Side-chain replacements in an antibody Fv modelled against a PTS EIIA domain

The target was a PTS EIIA type-2 domain-containing protein from Liquorilactobacillus: MKKIILWEPTFINTKKKELINDVVDYLLKKNLIYSCDEVAKAINYRESLNSTIIAHNLAAPHAKSGAIRQTILLFIKLKEGEFVTDWTENDKSIDRFIFTLIPEKCSLNDLQALKNFYIHLSKNNVMQLFCRGKKDEIRKLLWDEGD

The starting Fv, with heavy (HC) and light (LC) chains each numbered sequentially, was: VH: QVQLPESGPRLVKPSETLSLTCSVSGESINDPFYYWTWIRQHPGKGLEWIGNILYKISKDYSPSLKTRLTISIDTSKNQFYLRLNSATAADTAVYYCARIHDLFLQSPGDKVGMHVWGQGTTVTVSS VL: DIVMTQSPLSLPVTPGEPASISCRSSQSPPKFIFFHSSDWYLQKPGQSPQLLIYLKKNRASGVPDRFSGSGSGTYFTLKISRVEAEDVGVYYCMQVDLDMYTFGQGTKVEIK

A model of the two together, with the target as the first chain:
């Protein structure tokens, strides 16, 4: 499983579509996906079923696609004052994202780790750290896999 | 094309173990994106979830049944099983197996929810 | 322990008229969409249940447009815009809350 933090990246974005495009462009350049179009399509399909906003400023977009090379857990915090306001029709201002991208043939170990991660994230104190925590706190949450 | 026939004894004596088999055809039971599920329906009543199994990852049991309940999987036979110990007349029901696609890990064209059901098998617990 | 309460429990209908069934959960589920779902199922006479609506509003494949779902929080609704004779049966709501699945008691829909 590939874990990535993009802290205050140089994205040109206040729109959902552009943010997703920037993310898949980044992942293609890192050789983590095969196709920007197929992965963006998968993310947008999942978003169409129901919102992935999980707190007032935090969204958790996710998708499974044959165009994904390996399991990816990607946290993004936008620059101070930058927001995506069209993530849903409810005009929420989102500046933190947890992207989860899964290949079509995902390993059982990766699936177990992801389920444990999301069960842990469902706890209010953990959720609040993702919403407001500093980079080092986020790193500990993503890489903290104890013995 | 995916089919989930249930099989097992139709009559079980009180205090004995109720054992059912769900045979999965048309796909592999060890797909990590599908939960394999048991549901029952008492005579004249509604649906009751019993439990499910996700291949080598998790099992989830109804709190009211968990002390008597075992759900297991045999990937070589492409089957999963219900075992309910210490049966009573209150366990008399139609038993269904079903398949749930994991909502979290879906792609375009995947079916969500309990979209595939077996035809059901009636089990009577009686002397 | 979550209790799902459906209303009404019996719904006689006239073909061509609209119908509405509601479901209320005794607890608000977590807002985690990964482990939360609110679904509607139909069990026609003599048949296994079939999925109609998942995630409150999404029609399952092959389900006619006359079926729609909506809701928020603990409350969600199934609507049939124009009831047809083939819509008779028992309708169940279902909620997933993390790792527990709970069905409503059912609503029997039948022709007047």
């Amino acid at each position: 499983m590939k874990k990535i933090i993009l802290w205050e990246p140089t994205f040109i974005n206040t729109k959902k579509k552009e943010l997703i495009n920037d993310v898949v462009d980044y992942l293609l350049k890192k050789n983590l996906i095969y196709s920007c179009d197929e992965v963006a399509k998968a993310i947008n399909y999942r978003e169409s079923l129901n919102s992935t906003i999980i707190a007032h400023n935090l969204a958790a977009p996710h998708a499974k696609s044959g165009a994904i090379r390996q399991t990816i857990l990607l946290f993004i915090k936008l620059k101070e004052g930058e927001f995506v306001t069209d993530w849903t029709e409810n005009d929420k201002s989102i500046d933190r994202f947890i992207f989860t991208l899964i290949p079509e043939k995902c390993s059982l170990n990766d699936l177990q780790a992801l389920k444990n991660f999301y069960i842990h994230l469902s706890k209010n104190n953990v959720m609040q750290l993702f919403c407001r925590g500093k980079k080092d706190e986020i790193r500990k949450l993503l890489w903290d896999e104890g013995d | 094309q995916v089919q989930l026939p249930e099989s097992g004894p139709r009559l079980v004596k009180p205090s004995e173990t109720l054992s059912l088999t769900c045979s999965v055809s048309g796909e592999s039971i060890n797909d990590p994106f599908y939960y394999w599920t048991w549901i029952r329906q008492h005579p004249g009543k509604g649906l009751e979830w019993i439990g499910n199994i996700l291949y080598k990852i998790s099992k989830d049991y109804s709190p009211s049944l968990k002390t008597r309940l075992t759900i297991s999987i045999d990937t070589s036979k492409n089957q999963f099983y219900l075992r309910l110990n210490s049966a009573t007349a209150a366990d008399t029901a139609v038993y269904y197996c079903a398949r749930i696609h994991d909502l979290f890990l879906q792609s375009p064209g995947d079916k969500v929810g309990m979209h595939v059901w077996g035809q059901g098998t009636t089990v009577t617990v009686s002397s | 322990d979550i209790v799902m309460t459906q209303s009404p429990l019996s719904l006689p209908v006239t073909p061509g008229e609209p119908a509405s069934i509601s479901c209320r959960s005794s607890q608000s589920p977590p807002k985690f969409i990964f482990f939360h779902s609110s679904d509607w199922y139909l069990q026609k006479p003599g048949q296994s249940p079939q999925l109609l609506i998942y995630l409150k509003k999404n029609r399952a494949s092959g389900v006619p447009d006359r079926f729609s779902g909506s809701g928020s929080g603990t409350y969600f609704t199934l609507k049939i815009s124009r009831v047809e004779a083939e819509d008779v049966g028992v309708y169940y709501c279902m909620q997933v809350d993390l790792d527990m699945y709970t069905f409503g008691q059912g609503t029997k829909v039948e022709i007047k």

All structures and binding effects came from computation, not experiment.

In step 1, HC L105E + LC Y54S sharply reduced predicted binding. In CDR-H3, L105 had rested against target I102 and L111, a nonpolar site probably ill suited to a carboxylate, while framework Y54 had only grazed the target. The variant could not be placed reliably, and the starting design remained the template.

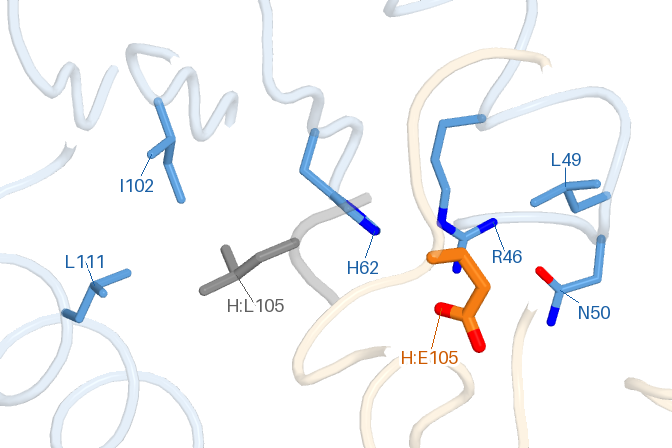
HC L105E is overlaid on the earlier pose near target I102 and L111, with the old side chain gray, the new one orange and target residues blue. Each close-up shows one of several predicted models, with close polar atoms joined by dashes; some don't hold up in repeat predictions, and the text doesn't count them.

Step 2, HC P32L + HC F33K, improved predicted binding and supplied the new template. In CDR-H1, L32 kept proline's contacts with target L108 and L111, whereas K33 gave up those of phenylalanine with target K64 and L111. HC I57 and Q106 gained packing against target K115 and Y45, respectively, although a salt bridge and a hydrogen bond to target K64 disappeared. Neither replacement could be credited alone.

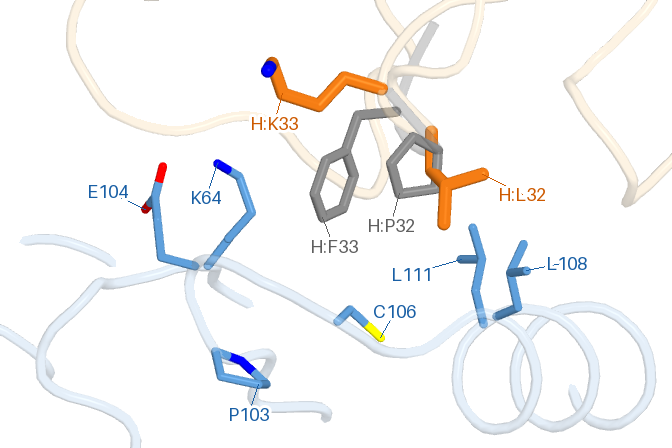
HC P32L + HC F33K is shown with target K64, L108 and L111.

HC G109I + LC L55R, in step 3, ranked far lower and gave no dependable pose. G109 in CDR-H3 had skimmed target Y45, and L55 in CDR-L2 had lain against target L49 and N50. Added bulk at the glycine or charge beside the target leucine may have interfered.

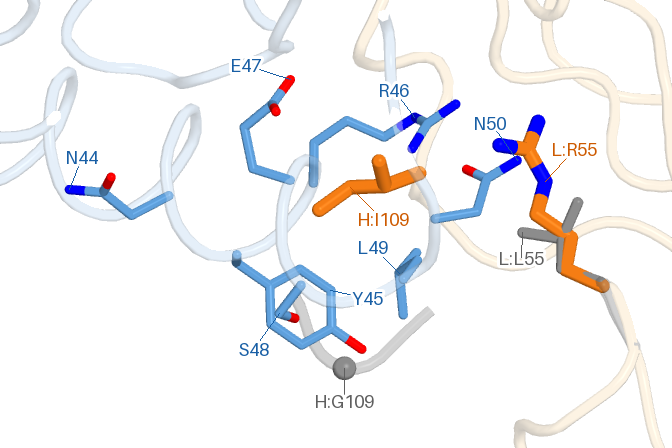
HC G109I + LC L55R is overlaid on the earlier pose near target Y45, L49 and N50.

Step 4, HC L54Y + HC P108L, brought a large predicted loss. The binder shifted, and CDR-H2 position 54 lost its packing on target K115. In CDR-H3, L108 met target H62, A63 and I102 instead of Y45, where proline had sat. The larger side chains may not have fitted the original arrangement.

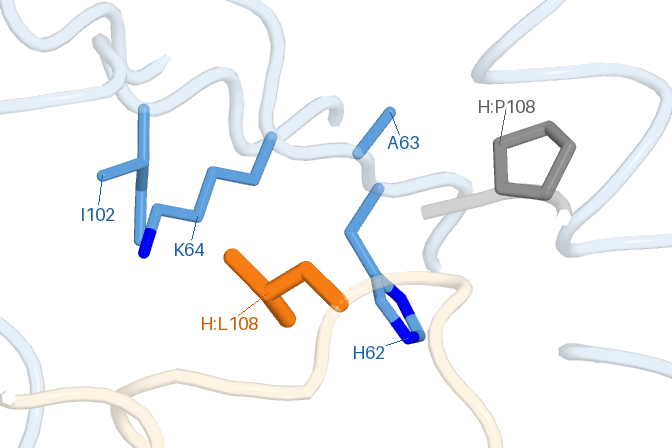
HC P108L is shown near target H62, A63 and I102, with the old binder overlaid on the new pose.

Predicted binding was weaker with HC F104Y + LC L98N in step 5. Y104 in CDR-H3 kept the contacts with target T100, I102, L114 and Y118 and added H62, but its hydroxyl may have been unwelcome in this largely nonpolar pocket. LC position 98 had no persistent contact before or after.

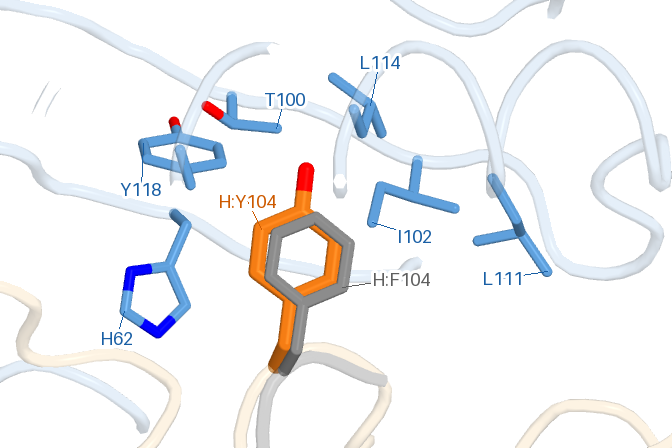
HC F104Y is shown among target H62, T100, I102, L114 and Y118.

In step 6, HC I57N + HC S107Y was predicted to be highly damaging. I57 in CDR-H2 had covered target L108, L111, Q112 and K115, whereas polar asparagine only brushed Q112. In CDR-H3, Y107 lay against target K64 and S65 but lacked serine's hydrogen bonds to K64. Either loss could have contributed.

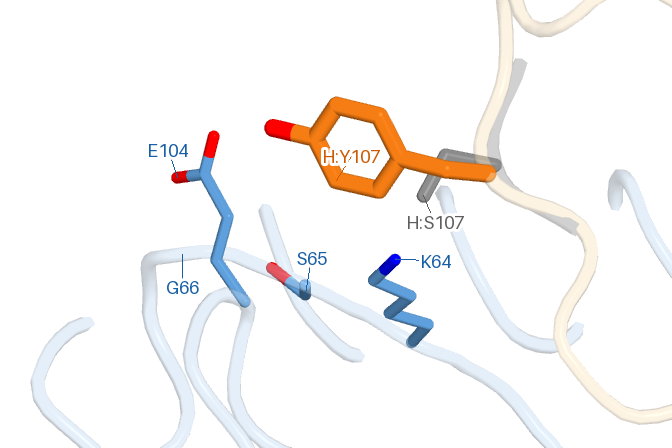
HC S107Y is shown beside target K64 and S65.

HC Y35D + LC N58L made predicted binding much weaker in step 7. In CDR-H1, tyrosine's hydrogen bond to target K115 vanished; aspartate, despite its complementary charge, was perhaps too short to reach. In CDR-L2, L58 still touched target L49 but lacked the amide to hydrogen-bond with its backbone.

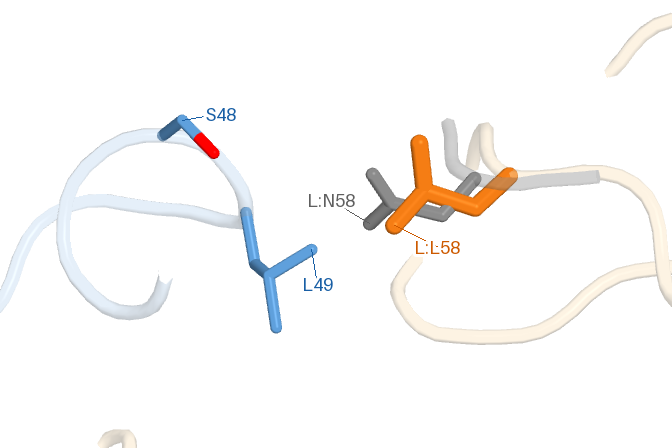
LC N58L is shown beside target S48 and L49.

Step 8, HC Y55F + LC F35D, ranked lower. HC position 55 stayed only marginally in contact with target L108. In CDR-L1, aspartate lost phenylalanine's packing against target Y118, making removal of that ring the likelier cause.

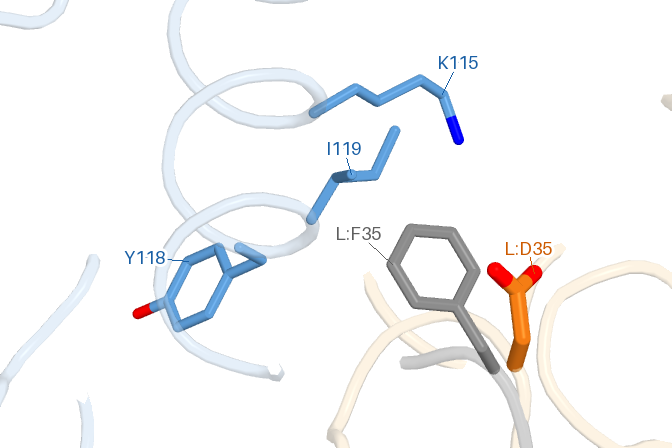
LC F35D is shown near target K115, Y118 and I119.

A large predicted loss followed HC Q106Y + HC D110W in step 9. In CDR-H3, Y106 abandoned glutamine's packing on target Y45, and W110 found no lasting partner where aspartate had grazed target K64. HC S107 also lost its hydrogen bonds to that lysine, suggesting that the bulky rings disturbed the loop.

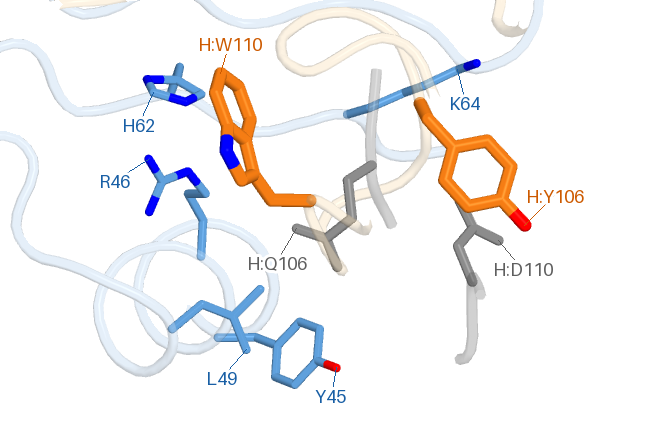
HC Q106Y + HC D110W is shown near target Y45, R46 and K64.

In step 10, HC L32T + LC L55F greatly reduced predicted binding. T32 still met target L108 and L111, and F55 still met target L49 and N50, so their contacts did not explain the result. Elsewhere, HC K33 approached the like-charged target K64, and HC Q106 left target Y45.

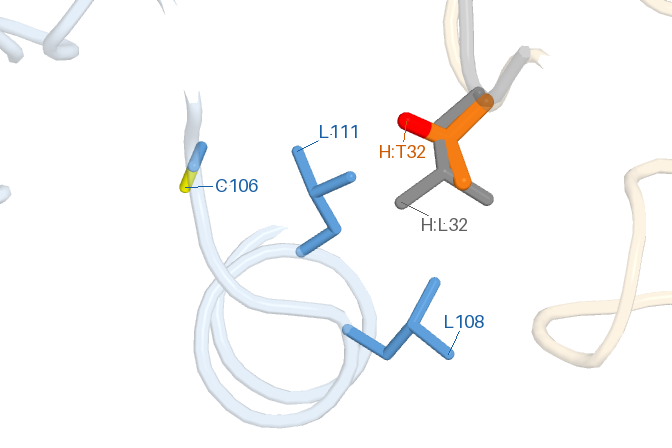
HC L32T is shown with target L108 and L111.

HC I57V + LC F34Y was predicted to be damaging in step 11. The shorter V57 retained target Q112 but no longer reached L108, L111 or K115. In CDR-L1, Y34 kept target Y118 but lost H62. These conservative replacements thus appeared to loosen the fit.

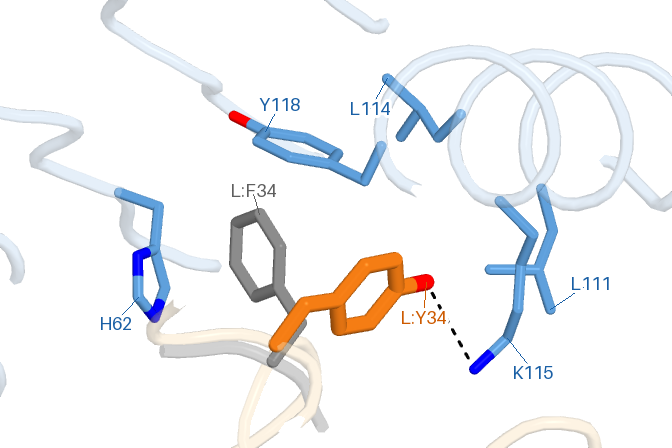
LC F34Y is shown with target H62 and Y118.

Step 12, HC Q106I + LC F32I, gave a predicted gain and became the template. I106 kept target Y45, added R46 and formed a backbone-to-backbone hydrogen bond with target K64; its branched side chain may have favored an extended loop conformation. In CDR-L1, I32 retained target L121 and S122 and exchanged M127 for Y118. Their separate contributions were unresolved.

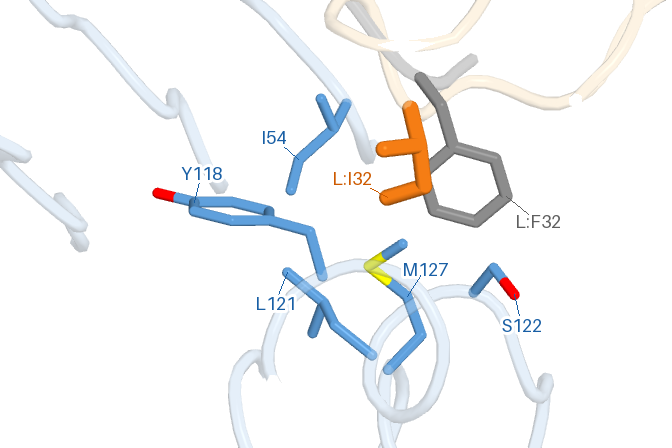
LC F32I is shown among target Y118, L121, S122 and M127.

With HC L54S + HC L103E in step 13, the design ranked far lower. The pose moved, and serine lost leucine's contact with target K115. In CDR-H3, E103 traded packing on target R46 for a backbone hydrogen bond to target K64. HC F104 withdrew from target I102 and L114, suggesting a costly loss of nonpolar packing.

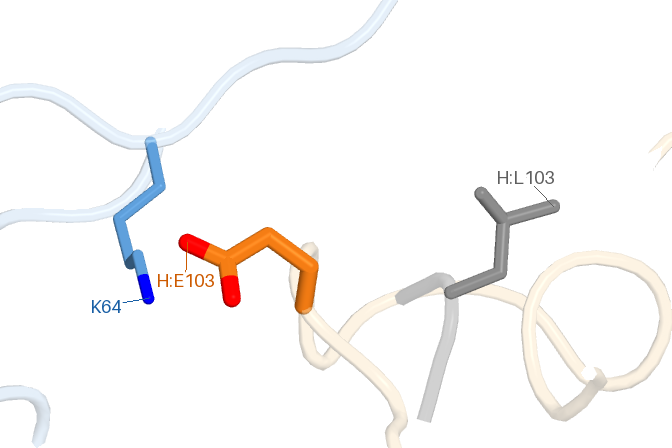
HC L103E is shown near target K64, with the old binder overlaid on the new pose.

Predicted binding was much weaker after HC L32F + LC L55I in step 14. F32 preserved the contacts with target L108 and L111, while I55 kept target N50 but lost L49. Hydrogen bonds from HC Y35 to target K115 and from HC S107 to target K64 also disappeared. As in step 10, both leucines had changed together, leaving their roles inseparable.

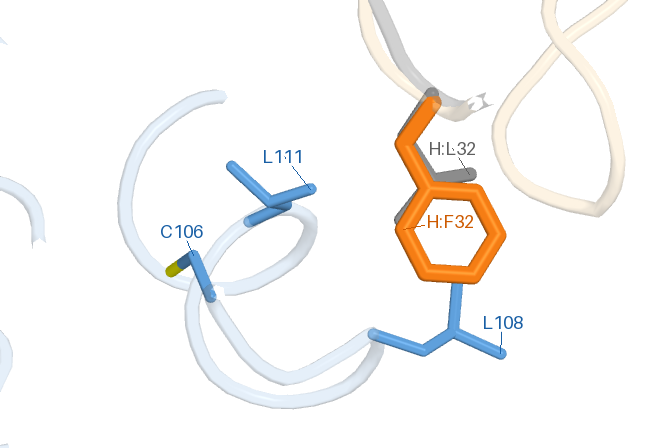
HC L32F is shown with target L108 and L111.

Step 15, HC I106R + LC F34W, produced a large predicted loss. R106 hydrogen-bonded to target Y45 and touched L49, but forfeited the R46 contact and the backbone bond to target K64. Its charge may have been unfavorable near those basic residues. Like tyrosine before it, W34 held target Y118 but lost H62.

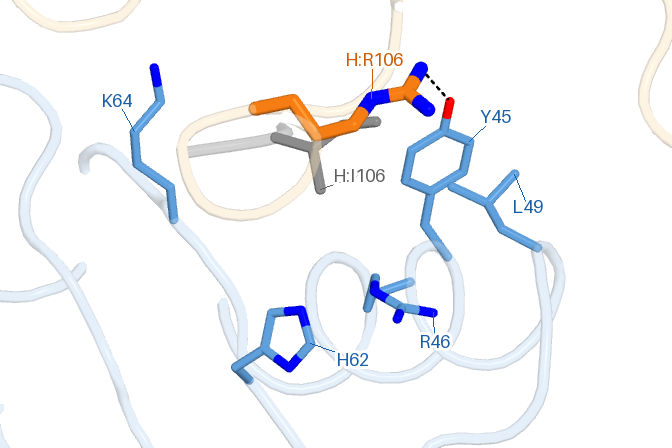
HC I106R is shown near target Y45, R46, L49 and K64.

In step 16, HC F104L + LC I33D was predicted to be advantageous and was adopted as the template. The smaller L104 kept target I102 and L114 and gained H62, while releasing T100, L111 and Y118. In CDR-L1, D33 preserved isoleucine's contact with target T52 and added a salt bridge to R46 and a hydrogen bond to H62. These polar bonds plausibly helped, though the replacement was not tested alone.

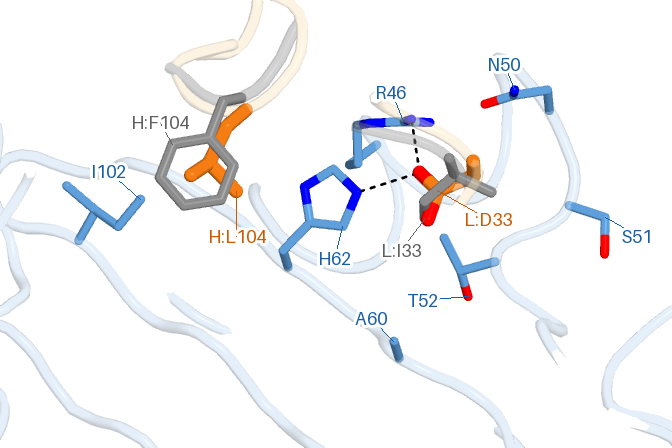
HC F104L + LC I33D is shown with target R46, T52, H62 and I102.

HC L104S + HC D110E, in step 17, strongly reduced predicted binding. Serine lost target L114 and scarcely reached H62 and I102. E110, unlike the loosely engaged aspartate, formed a salt bridge with target R46 and a hydrogen bond with H62, but these apparently could not offset the vacated pocket.

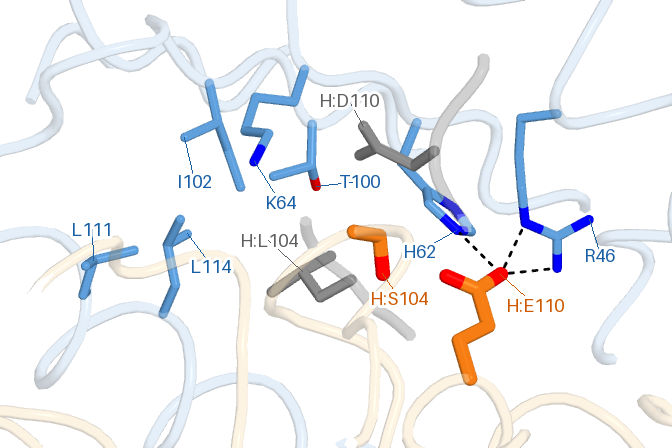
HC L104S + HC D110E is shown near target R46, H62, I102 and L114.

The best design, from step 16, ranked far higher than the start and had a confidently modelled interface. It carried HC P32L + F33K + F104L + Q106I and LC F32I + I33D: VH: QVQLPESGPRLVKPSETLSLTCSVSGESINDLKYYWTWIRQHPGKGLEWIGNILYKISKDYSPSLKTRLTISIDTSKNQFYLRLNSATAADTAVYYCARIHDLLLISPGDKVGMHVWGQGTTVTVSS VL: DIVMTQSPLSLPVTPGEPASISCRSSQSPPKIDFFHSSDWYLQKPGQSPQLLIYLKKNRASGVPDRFSGSGSGTYFTLKISRVEAEDVGVYYCMQVDLDMYTFGQGTKVEIK

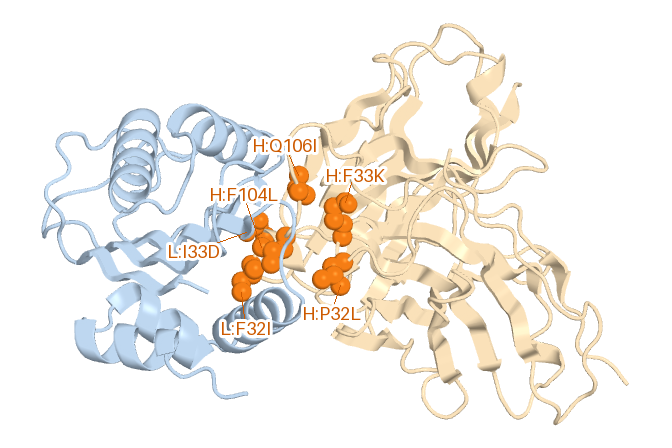
The final complex is shown with the target pale blue, the binder pale orange and side chains that differ from the start as orange spheres.

Although paired replacements left individual effects uncertain, the predictions favored aliphatic side chains on the target's nonpolar surfaces. HC L32 and I57 covered target L108 and L111, HC L104 and L105 met target I102, HC I106 and P108 lay on target Y45, and LC L55 met target L49. Target Y118 suited LC I32 together with phenylalanines at LC 34 and 35.

Favored polar contacts paired LC D33 with target R46 and H62, HC Y35 and D102 with target K115, HC S107 and the I106 backbone with target K64, and LC N58 with the backbone of target L49. The predictions argued against polar or charged residues at HC 57, 104 and 105 or LC 35, larger rings at LC 34, added bulk at HC 107 to 109, and replacing HC L54 or LC L55. They also disfavored gaining a salt bridge at the expense of nonpolar packing.